# Design review: a minibinder against a TrmB domain protein

The target was Transcription regulator TrmB N-terminal domain-containing protein.

Target sequence: MLTENAQATDRIDRLPTELDSAQSKLVYLTLEATGGATVTDLSDGLNMRKLSILSVLSSLSSAGLIERTGSAYVPAN

Starting binder sequence: PSERERLIRRYVEIGRVYVEANARELLASGVSPEEIIERVVSFLESLFRYDPARSLGREAGEEAIERAVEEARRVLARIA

In silico complex, binder last:
């Protein structure tokens, strides 16, 4: 069995250096907590500009941590 | 770790990274440390309303938010 049962916090501790920013972690953890969100949802909740959110979402998607489903982004797997 | 422990760990990390991501800009804009913490609480309460872990009950959410606020205050003190 796995040596640790913590899930989202373990994954953010292992993010690639380019995704190790507080903004990237905040977006990822918010998506994990809600099960998915649109850009507008994230903008309304996070005190981040939409362009920054889009940049983070693109990077997290490229890293395989989230995926786009319609207008929403959800945690992968 | 239990589901409750995982909820707490997640919320603590959210509280930490919220402050790390936002506090310097907010302070520079004149937002007080106390108001920053109020925003952390409000954000976490909003998250919990939609979190599947809310099935653990209101008390679990309150503990997770309380613990997250403790960490957010610690991080903010190092910045402010």
């Amino acid at each position: 069995m796995l040596t640790e049962n913590a899930q989202a916090t373990d994954r953010i501790d292992r993010l690639p250096t380019e995704l190790d920013s507080a903004q990237s972690k905040l977006v990822y953890l918010t998506l994990e907590a809600t099960g998915g969100a649109t850009v507008t949802d994230l903008s309304d909740g996070l005190n981040m500009r939409k362009l920054s959110i889009l940049s983070v979402l693109s990077s997290l998607s490229s890293a395989g941590l989230i995926e786009r489903t319609g207008s929403a982004y959800v945690p992968a797997n | 770790p239990s589901e409750r422990e995982r909820l707490i760990r997640r919320y603590v990390e959210i509280g930490r990274v919220y402050v790390e991501a936002n506090a310097r800009e907010l302070l520079a804009s004149g937002v007080s440390p106390e108001e920053i913490i109020e925003r952390v609480v409000s954000f976490l309460e909003s998250l919990f309303r939609y979190d599947p872990a809310r099935s653990l009950g209101r008390e679990a959410g309150e503990e997770a938010i309380e613990r997250a606020v403790e960490e957010a205050r610690r991080v903010l003190a190092r910045i402010a």

All structures and binding changes described here were computed predictions, not laboratory measurements.

## Helix 2 and the loop that follows it

The predicted effect of the first edit, F43V, on binding was strongly unfavorable. F43, on binder helix 2, had rested against target T30, G45 and L46, and with valine there the binder could not be placed reliably on the target. A short, branched side chain probably could not span the surface that the ring covered.

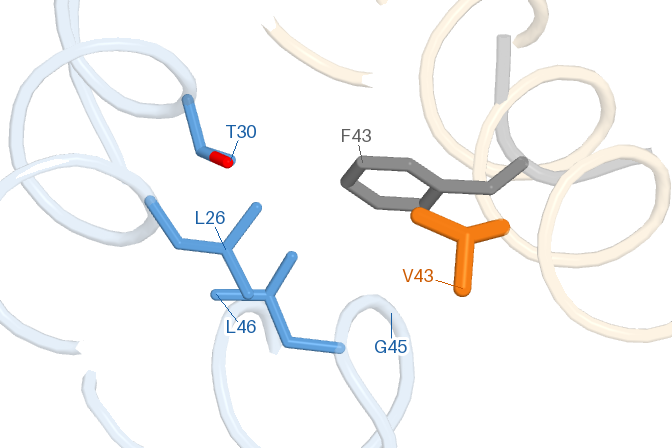
F43V is shown by target L26, T30, G45 and L46, with the old side chain gray, the new one orange and target residues blue. The close-ups each come from a single predicted structure, whose polar contacts are dashed; the text follows the consensus of the predictions, so the two can differ.

P52R made predicted binding stronger than that of the starting design. Proline at this binder loop position had only grazed target A33, whereas arginine lay against target M1 and hydrogen-bonded to its backbone. Its length and hydrogen-bond donors may have provided reach that proline lacked. This variant became the best design so far.

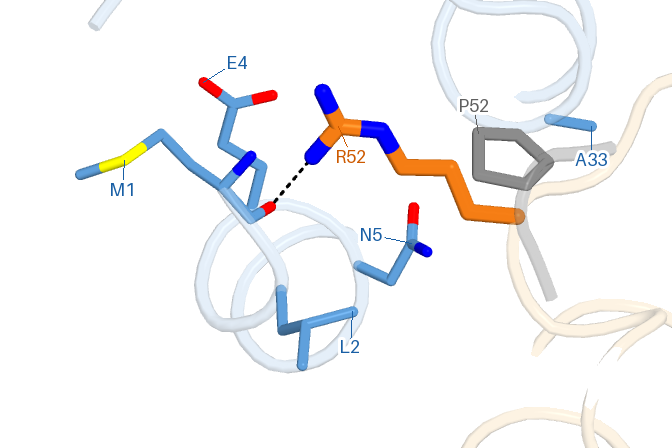
P52R is shown with target M1, L2, E4, N5 and A33.

## The two helices and the flanking loop

The R10I/R52E change seemed to hurt modelled binding, and was dropped. On helix 1, position 10 moved from target N5 to A33, while glutamate at 52 lost the hold on target M1 and found no regular partner. The binder shifted, separating its V17 from target A22 and its L47 from target A33. Either edit could have caused the decline.

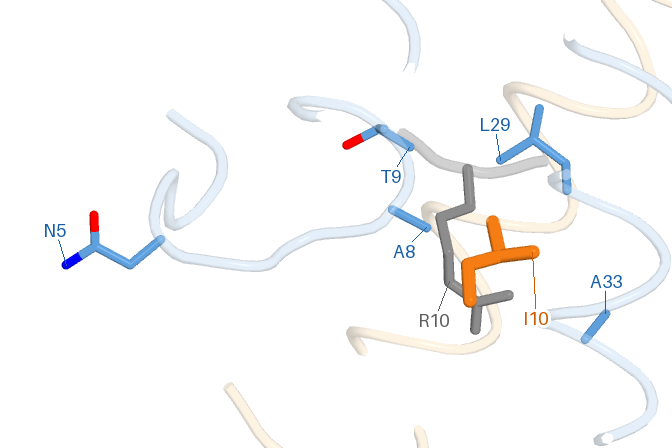
R10I is shown among target N5, A8, T9, L29 and A33.

N22L/D51V had an unfavorable computed effect on binding. N22 on binder helix 1 had hydrogen-bonded to the backbone of target L46, which a leucine side chain cannot do; it leaned on target L26 and M48 instead. In the loop, valine at 51 kept little of the aspartate's contact with target A33. The binder moved, bringing V17 onto target L29 and A21 onto target L26, but pulling L47 off target A33. The added nonpolar contacts apparently did not repay the losses.

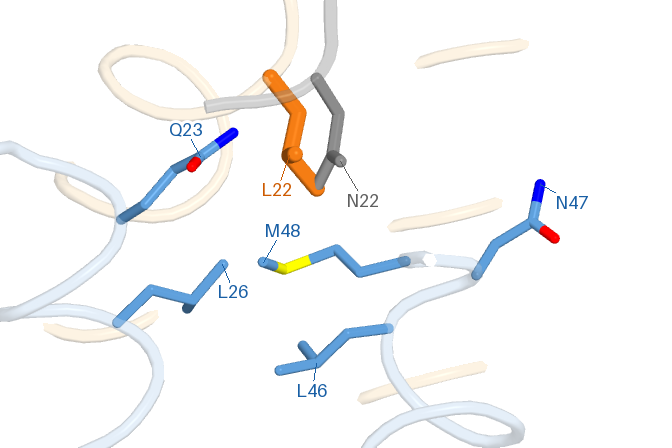
N22L is shown beside target Q23, L26, L46, N47 and M48.

E20R/F43L made predicted binding much weaker. Position 20 on helix 1 only brushed target A22 with either charge. Leucine at 43 still met target L46 but no longer reached T30 or G45, although binder N22 gained packing and a hydrogen bond with target N47. Given the F43V result, loss of the aromatic ring was the likelier cause, but this variant did not isolate it.

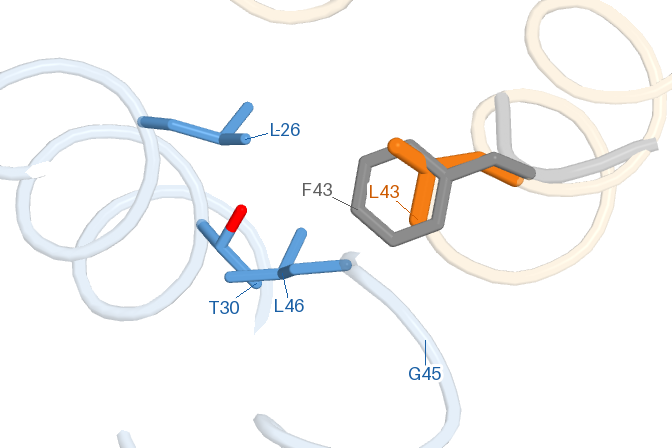
F43L is shown facing target L26, T30, G45 and L46.

The R6L change seemed to do little to computed binding. Arginine, near the start of helix 1, had touched target A6, and leucine made no lasting contact. That interaction was probably dispensable, and the best design so far still carried only P52R.

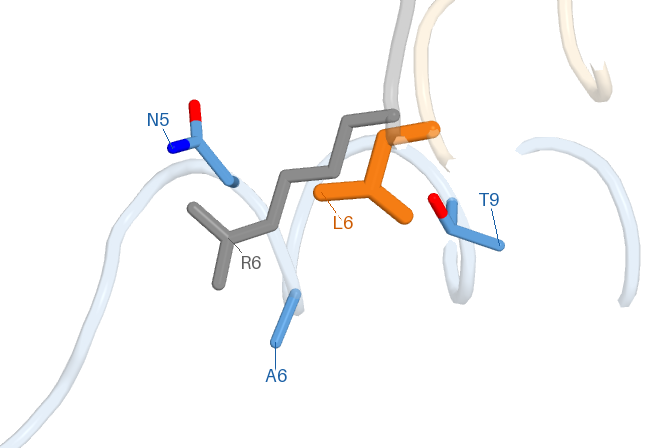
R6L is shown near target N5, A6 and T9.

## The middle of helix 1

For V17L/V40A, the predicted effect on binding was favorable. Leucine at 17 sat against the same target residues as valine, A22, K25 and L26, while position 40 on helix 2 had no consistent contact before or after. Elsewhere, binder L47 gained target T30, and binder R52 formed a salt bridge with target E32 and a hydrogen bond to its backbone. The longer leucine may have fitted its nonpolar surroundings better, though V40A could also have contributed. Both edits joined P52R in the best design so far.

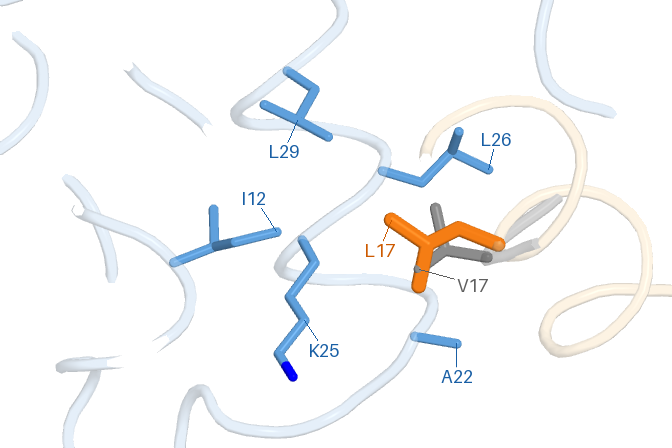
V17L is shown among target I12, A22, K25, L26 and L29.

L17D made modelled binding far weaker. Aspartate remained against target K25 and L26 but lost A22. Binder E13 also left target I12, and R52 lost both bonds to target E32. Burying a carboxylate here was probably costly despite the nearby lysine, whose hydrocarbon stem can serve as a nonpolar surface.

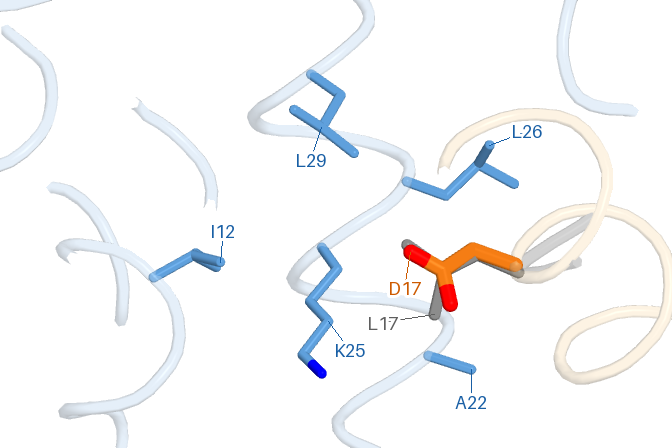
L17D is shown with target I12, A22, K25, L26 and L29.

The E13R/L17G/Y18S change seemed to hurt predicted binding severely. These helix 1 residues had covered a broad patch: E13 met target I12 and L29, L17 met target A22, K25 and L26, and Y18 met target L26 and L46. The variant gave no dependable bound arrangement. Removing two large side chains, reversing a charge and placing glycine in a helix were all plausible causes.

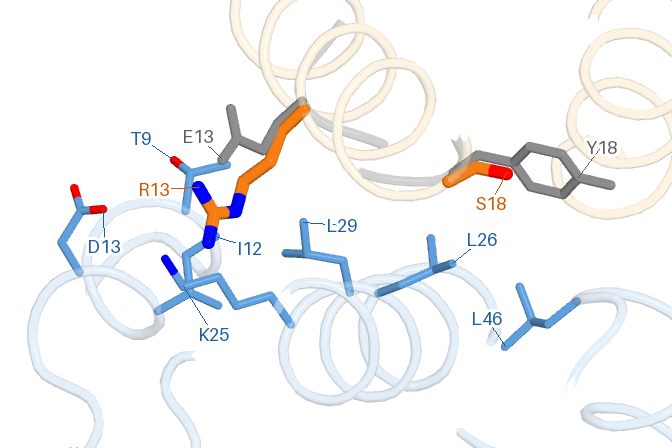
E13R and Y18S are shown laid onto the earlier design's pose, near target I12, K25, L26, L29 and L46.

## The loop and helix 1 contacts

The computed effect of R9N/D51Y on binding was strongly unfavorable. Asparagine at 9 on helix 1 lost the arginine's hydrogen bond to target Q7, and tyrosine at 51 lost the aspartate's contact with target A33. Binder Y50 gained target T34, but R6 left target Q7, L47 left target A33, and R52 lost its hydrogen bond to the target E32 backbone. A bulky ring may have unseated the loop, though its effect could not be separated from that of R9N.

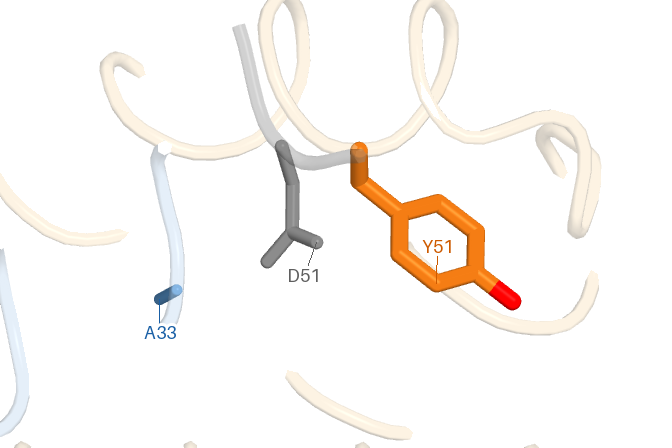
D51Y is shown next to target A33.

R52K left predicted binding essentially no different, and was not adopted. In the best design so far, arginine made its two bonds to target E32, shared a backbone-to-backbone hydrogen bond with target A33, and lay across target T34 and G35. Lysine merely skimmed A33. It preserved length and positive charge, but the contacts did not explain why losing so much cost so little.

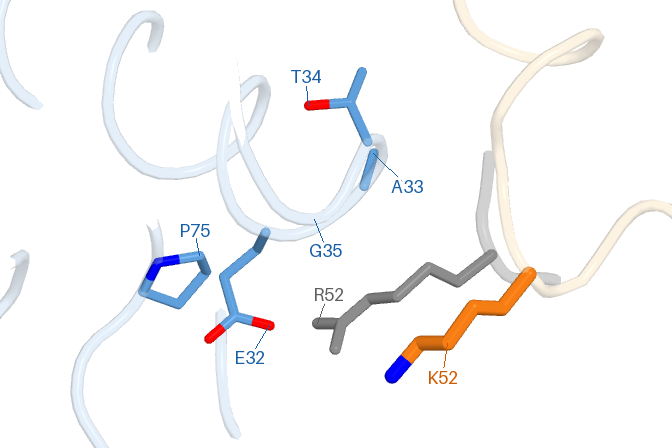
R52K is shown by target E32, A33, T34, G35 and P75.

The L17A change seemed to hurt computed binding. Alanine kept target K25 and L26 but fell short of A22. Binder E13 lost target I12 and L29, and N22 lost its hydrogen bond to target L46, while binder N22 and L26 both settled against target N47. The penalty was smaller than with aspartate, suggesting that position 17 needed both bulk and nonpolar character.

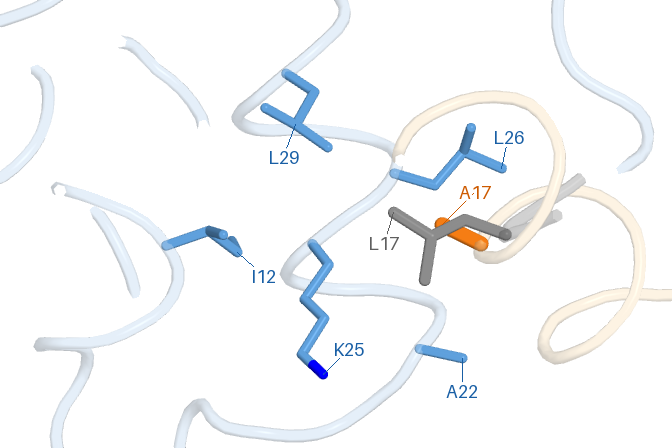
L17A is shown amid target I12, A22, K25, L26 and L29.

A21S/Y50Q/R52L had a roughly neutral predicted effect on binding. Serine at 21 on helix 1 replaced alanine's packing against target A22 and Q23 with hydrogen bonds to their backbones. Glutamine at 50, ending helix 2, engaged target T34 more closely than tyrosine had. Leucine at 52 gave up target E32 but kept the backbone bond to A33 and contact with T34 and G35, while binder F43 lost target T30. Gains and losses may have cancelled, and none of these edits was kept.

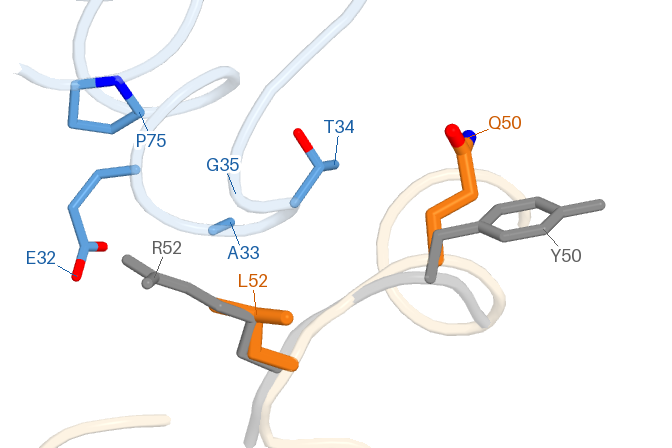
R52L and Y50Q are shown with target E32, A33, T34 and G35.

A40V/R49Y/R52P made modelled binding weaker. Binder positions 40 and 49 on helix 2 had no persistent target contact in either form. Restoring proline at 52 reduced the interactions along target E32 to G35 to a light touch on A33. This agreed with the earlier benefit of P52R, although indirect effects of the helix edits remained possible.

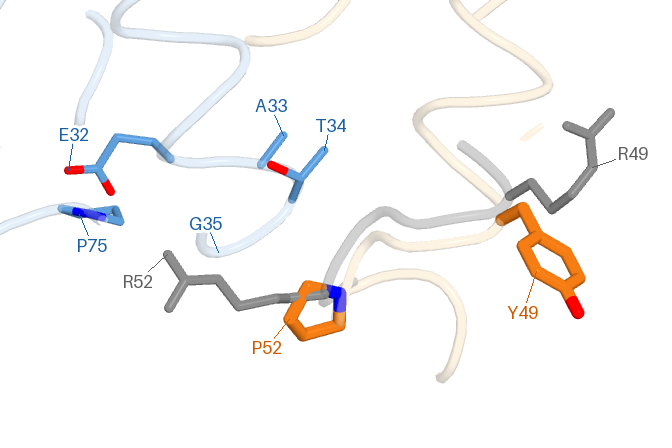
R52P and R49Y are shown with target E32, A33, T34 and G35.

## The rim of the interface

The L26F/Y50H/A53N change seemed to help predicted binding. Binder L26 on helix 1 had scarcely reached target N47, whereas phenylalanine packed against it. Histidine at 50 stayed as marginal to target A33 and T34 as tyrosine had been, and loop position 53 had no stable contact either way. The broad ring at 26 offered the most visible explanation, but it was not tested alone. All three edits entered the best design so far.

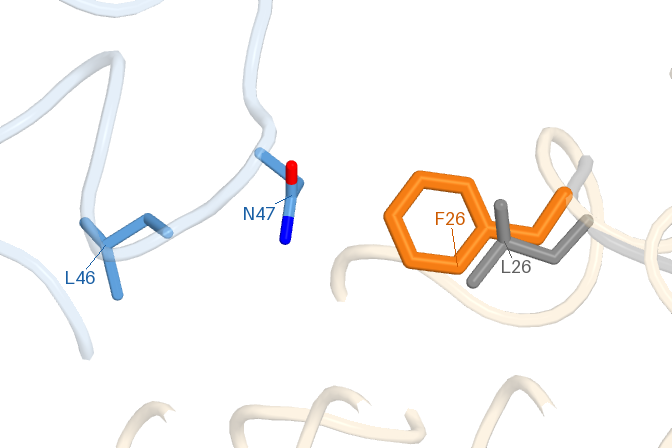
L26F is shown alongside target L46 and N47.

The computed effect of R9E on binding was about nil. In this design, neither arginine nor glutamate at this helix 1 position held a contact with the target, which probably explained why the charge reversal was tolerated. Arginine was retained.

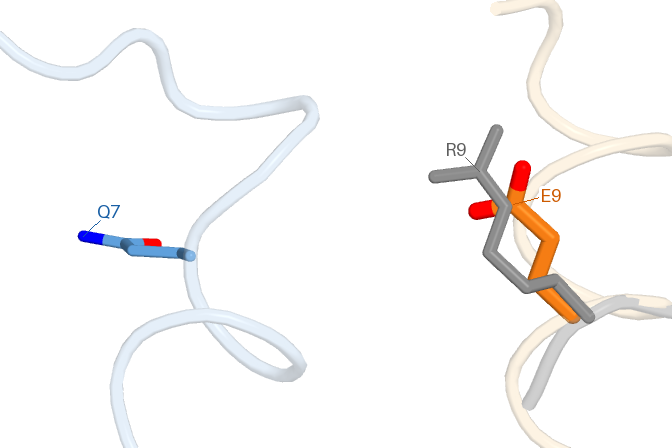
R9E is shown with target Q7.

R6K made no appreciable difference to predicted binding, and was not kept. Neither side chain engaged the target consistently. Together with R6L, this suggested that position 6 contributed little to the interface.

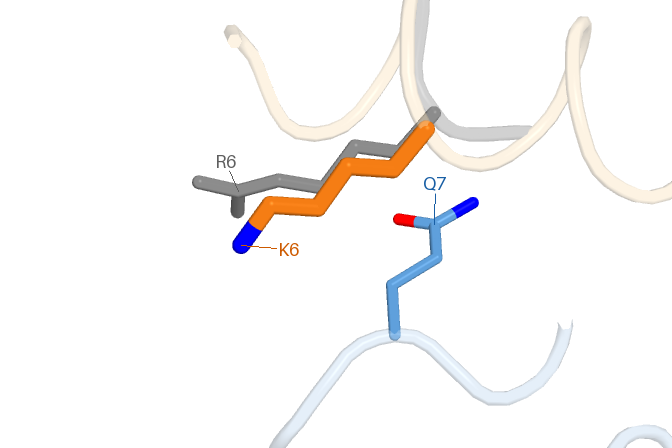
R6K is shown with target Q7.

The D51Q change seemed to do almost nothing to modelled binding. Aspartate had rested on target A33, while glutamine made only glancing contact with A33 and T34. The loop apparently did not need a negative charge here, though aspartate stayed in the design.

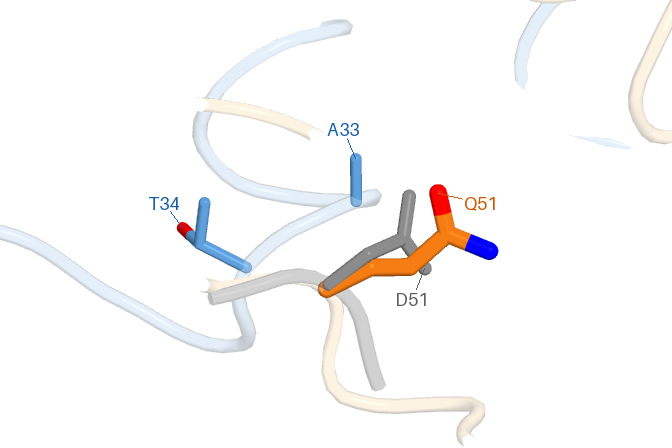
D51Q is shown beside target A33 and T34.

For F26I/R52A, the predicted effect on binding was strongly unfavorable. Isoleucine at 26 lost target N47. Alanine at 52 kept the backbone hydrogen bond to target A33, but lost the bonds to E32 and the packing against T34 and G35. Trimming two separate parts of the rim at once may explain the size of the decline, but each edit's share was unknown.

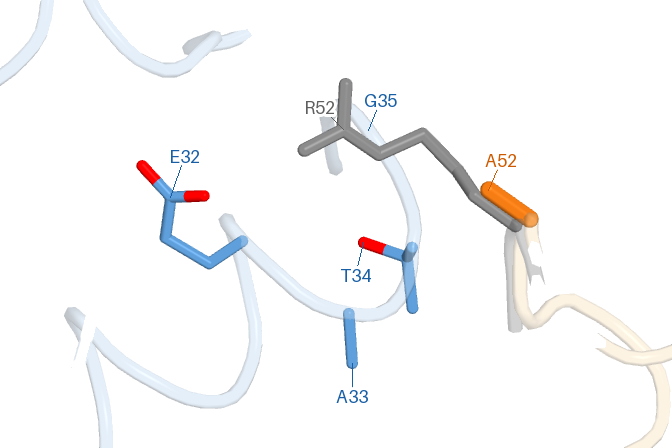
R52A is shown near target E32, A33, T34 and G35.

## The interface as a whole

The best design overall carried V17L/L26F/V40A/Y50H/P52R/A53N. It was predicted to bind far better than the starting design, with a confidently modelled interface.

Final binder sequence: PSERERLIRRYVEIGRLYVEANAREFLASGVSPEEIIERAVSFLESLFRHDRNRSLGREAGEEAIERAVEEARRVLARIA

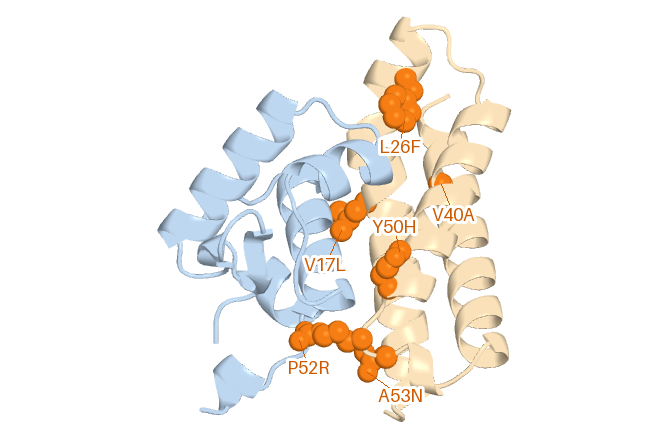
The final complex is shown with the target pale blue, the binder pale orange and side chains that differ from the start as orange spheres.

Against this target, the predictions favored a largely nonpolar center. Its best-supported features were phenylalanine at binder 43, spanning target T30, G45 and L46, and leucine at binder 17, against target A22, K25 and L26. Around these, binder E13 and I14 covered target L29, Y18 met target L46, A21 met target A22 and Q23, and L47 met target T30 and A33. None of those surrounding positions was varied alone.

At the rim, the favored design used binder N22 to hydrogen-bond to the target L46 backbone, E25 to form a salt bridge with target R49, and an aromatic ring at 26 to cover target N47. In the binder loop, the predictions accepted polar aspartate or glutamine at 51 and favored a long side chain at 52. Arginine there beat proline, but lysine did about as well, as did leucine alongside other edits, so the salt bridge to target E32 did not appear essential. Binder positions 6 and 9 tolerated the single edits tried.

The predictions argued most directly against shrinking binder F43 or putting a small or acidic residue at 17. With less certainty, because the edits came in combinations, they also discouraged leucine at 22, isoleucine at 26, valine or tyrosine at 51, and glutamate or alanine at 52.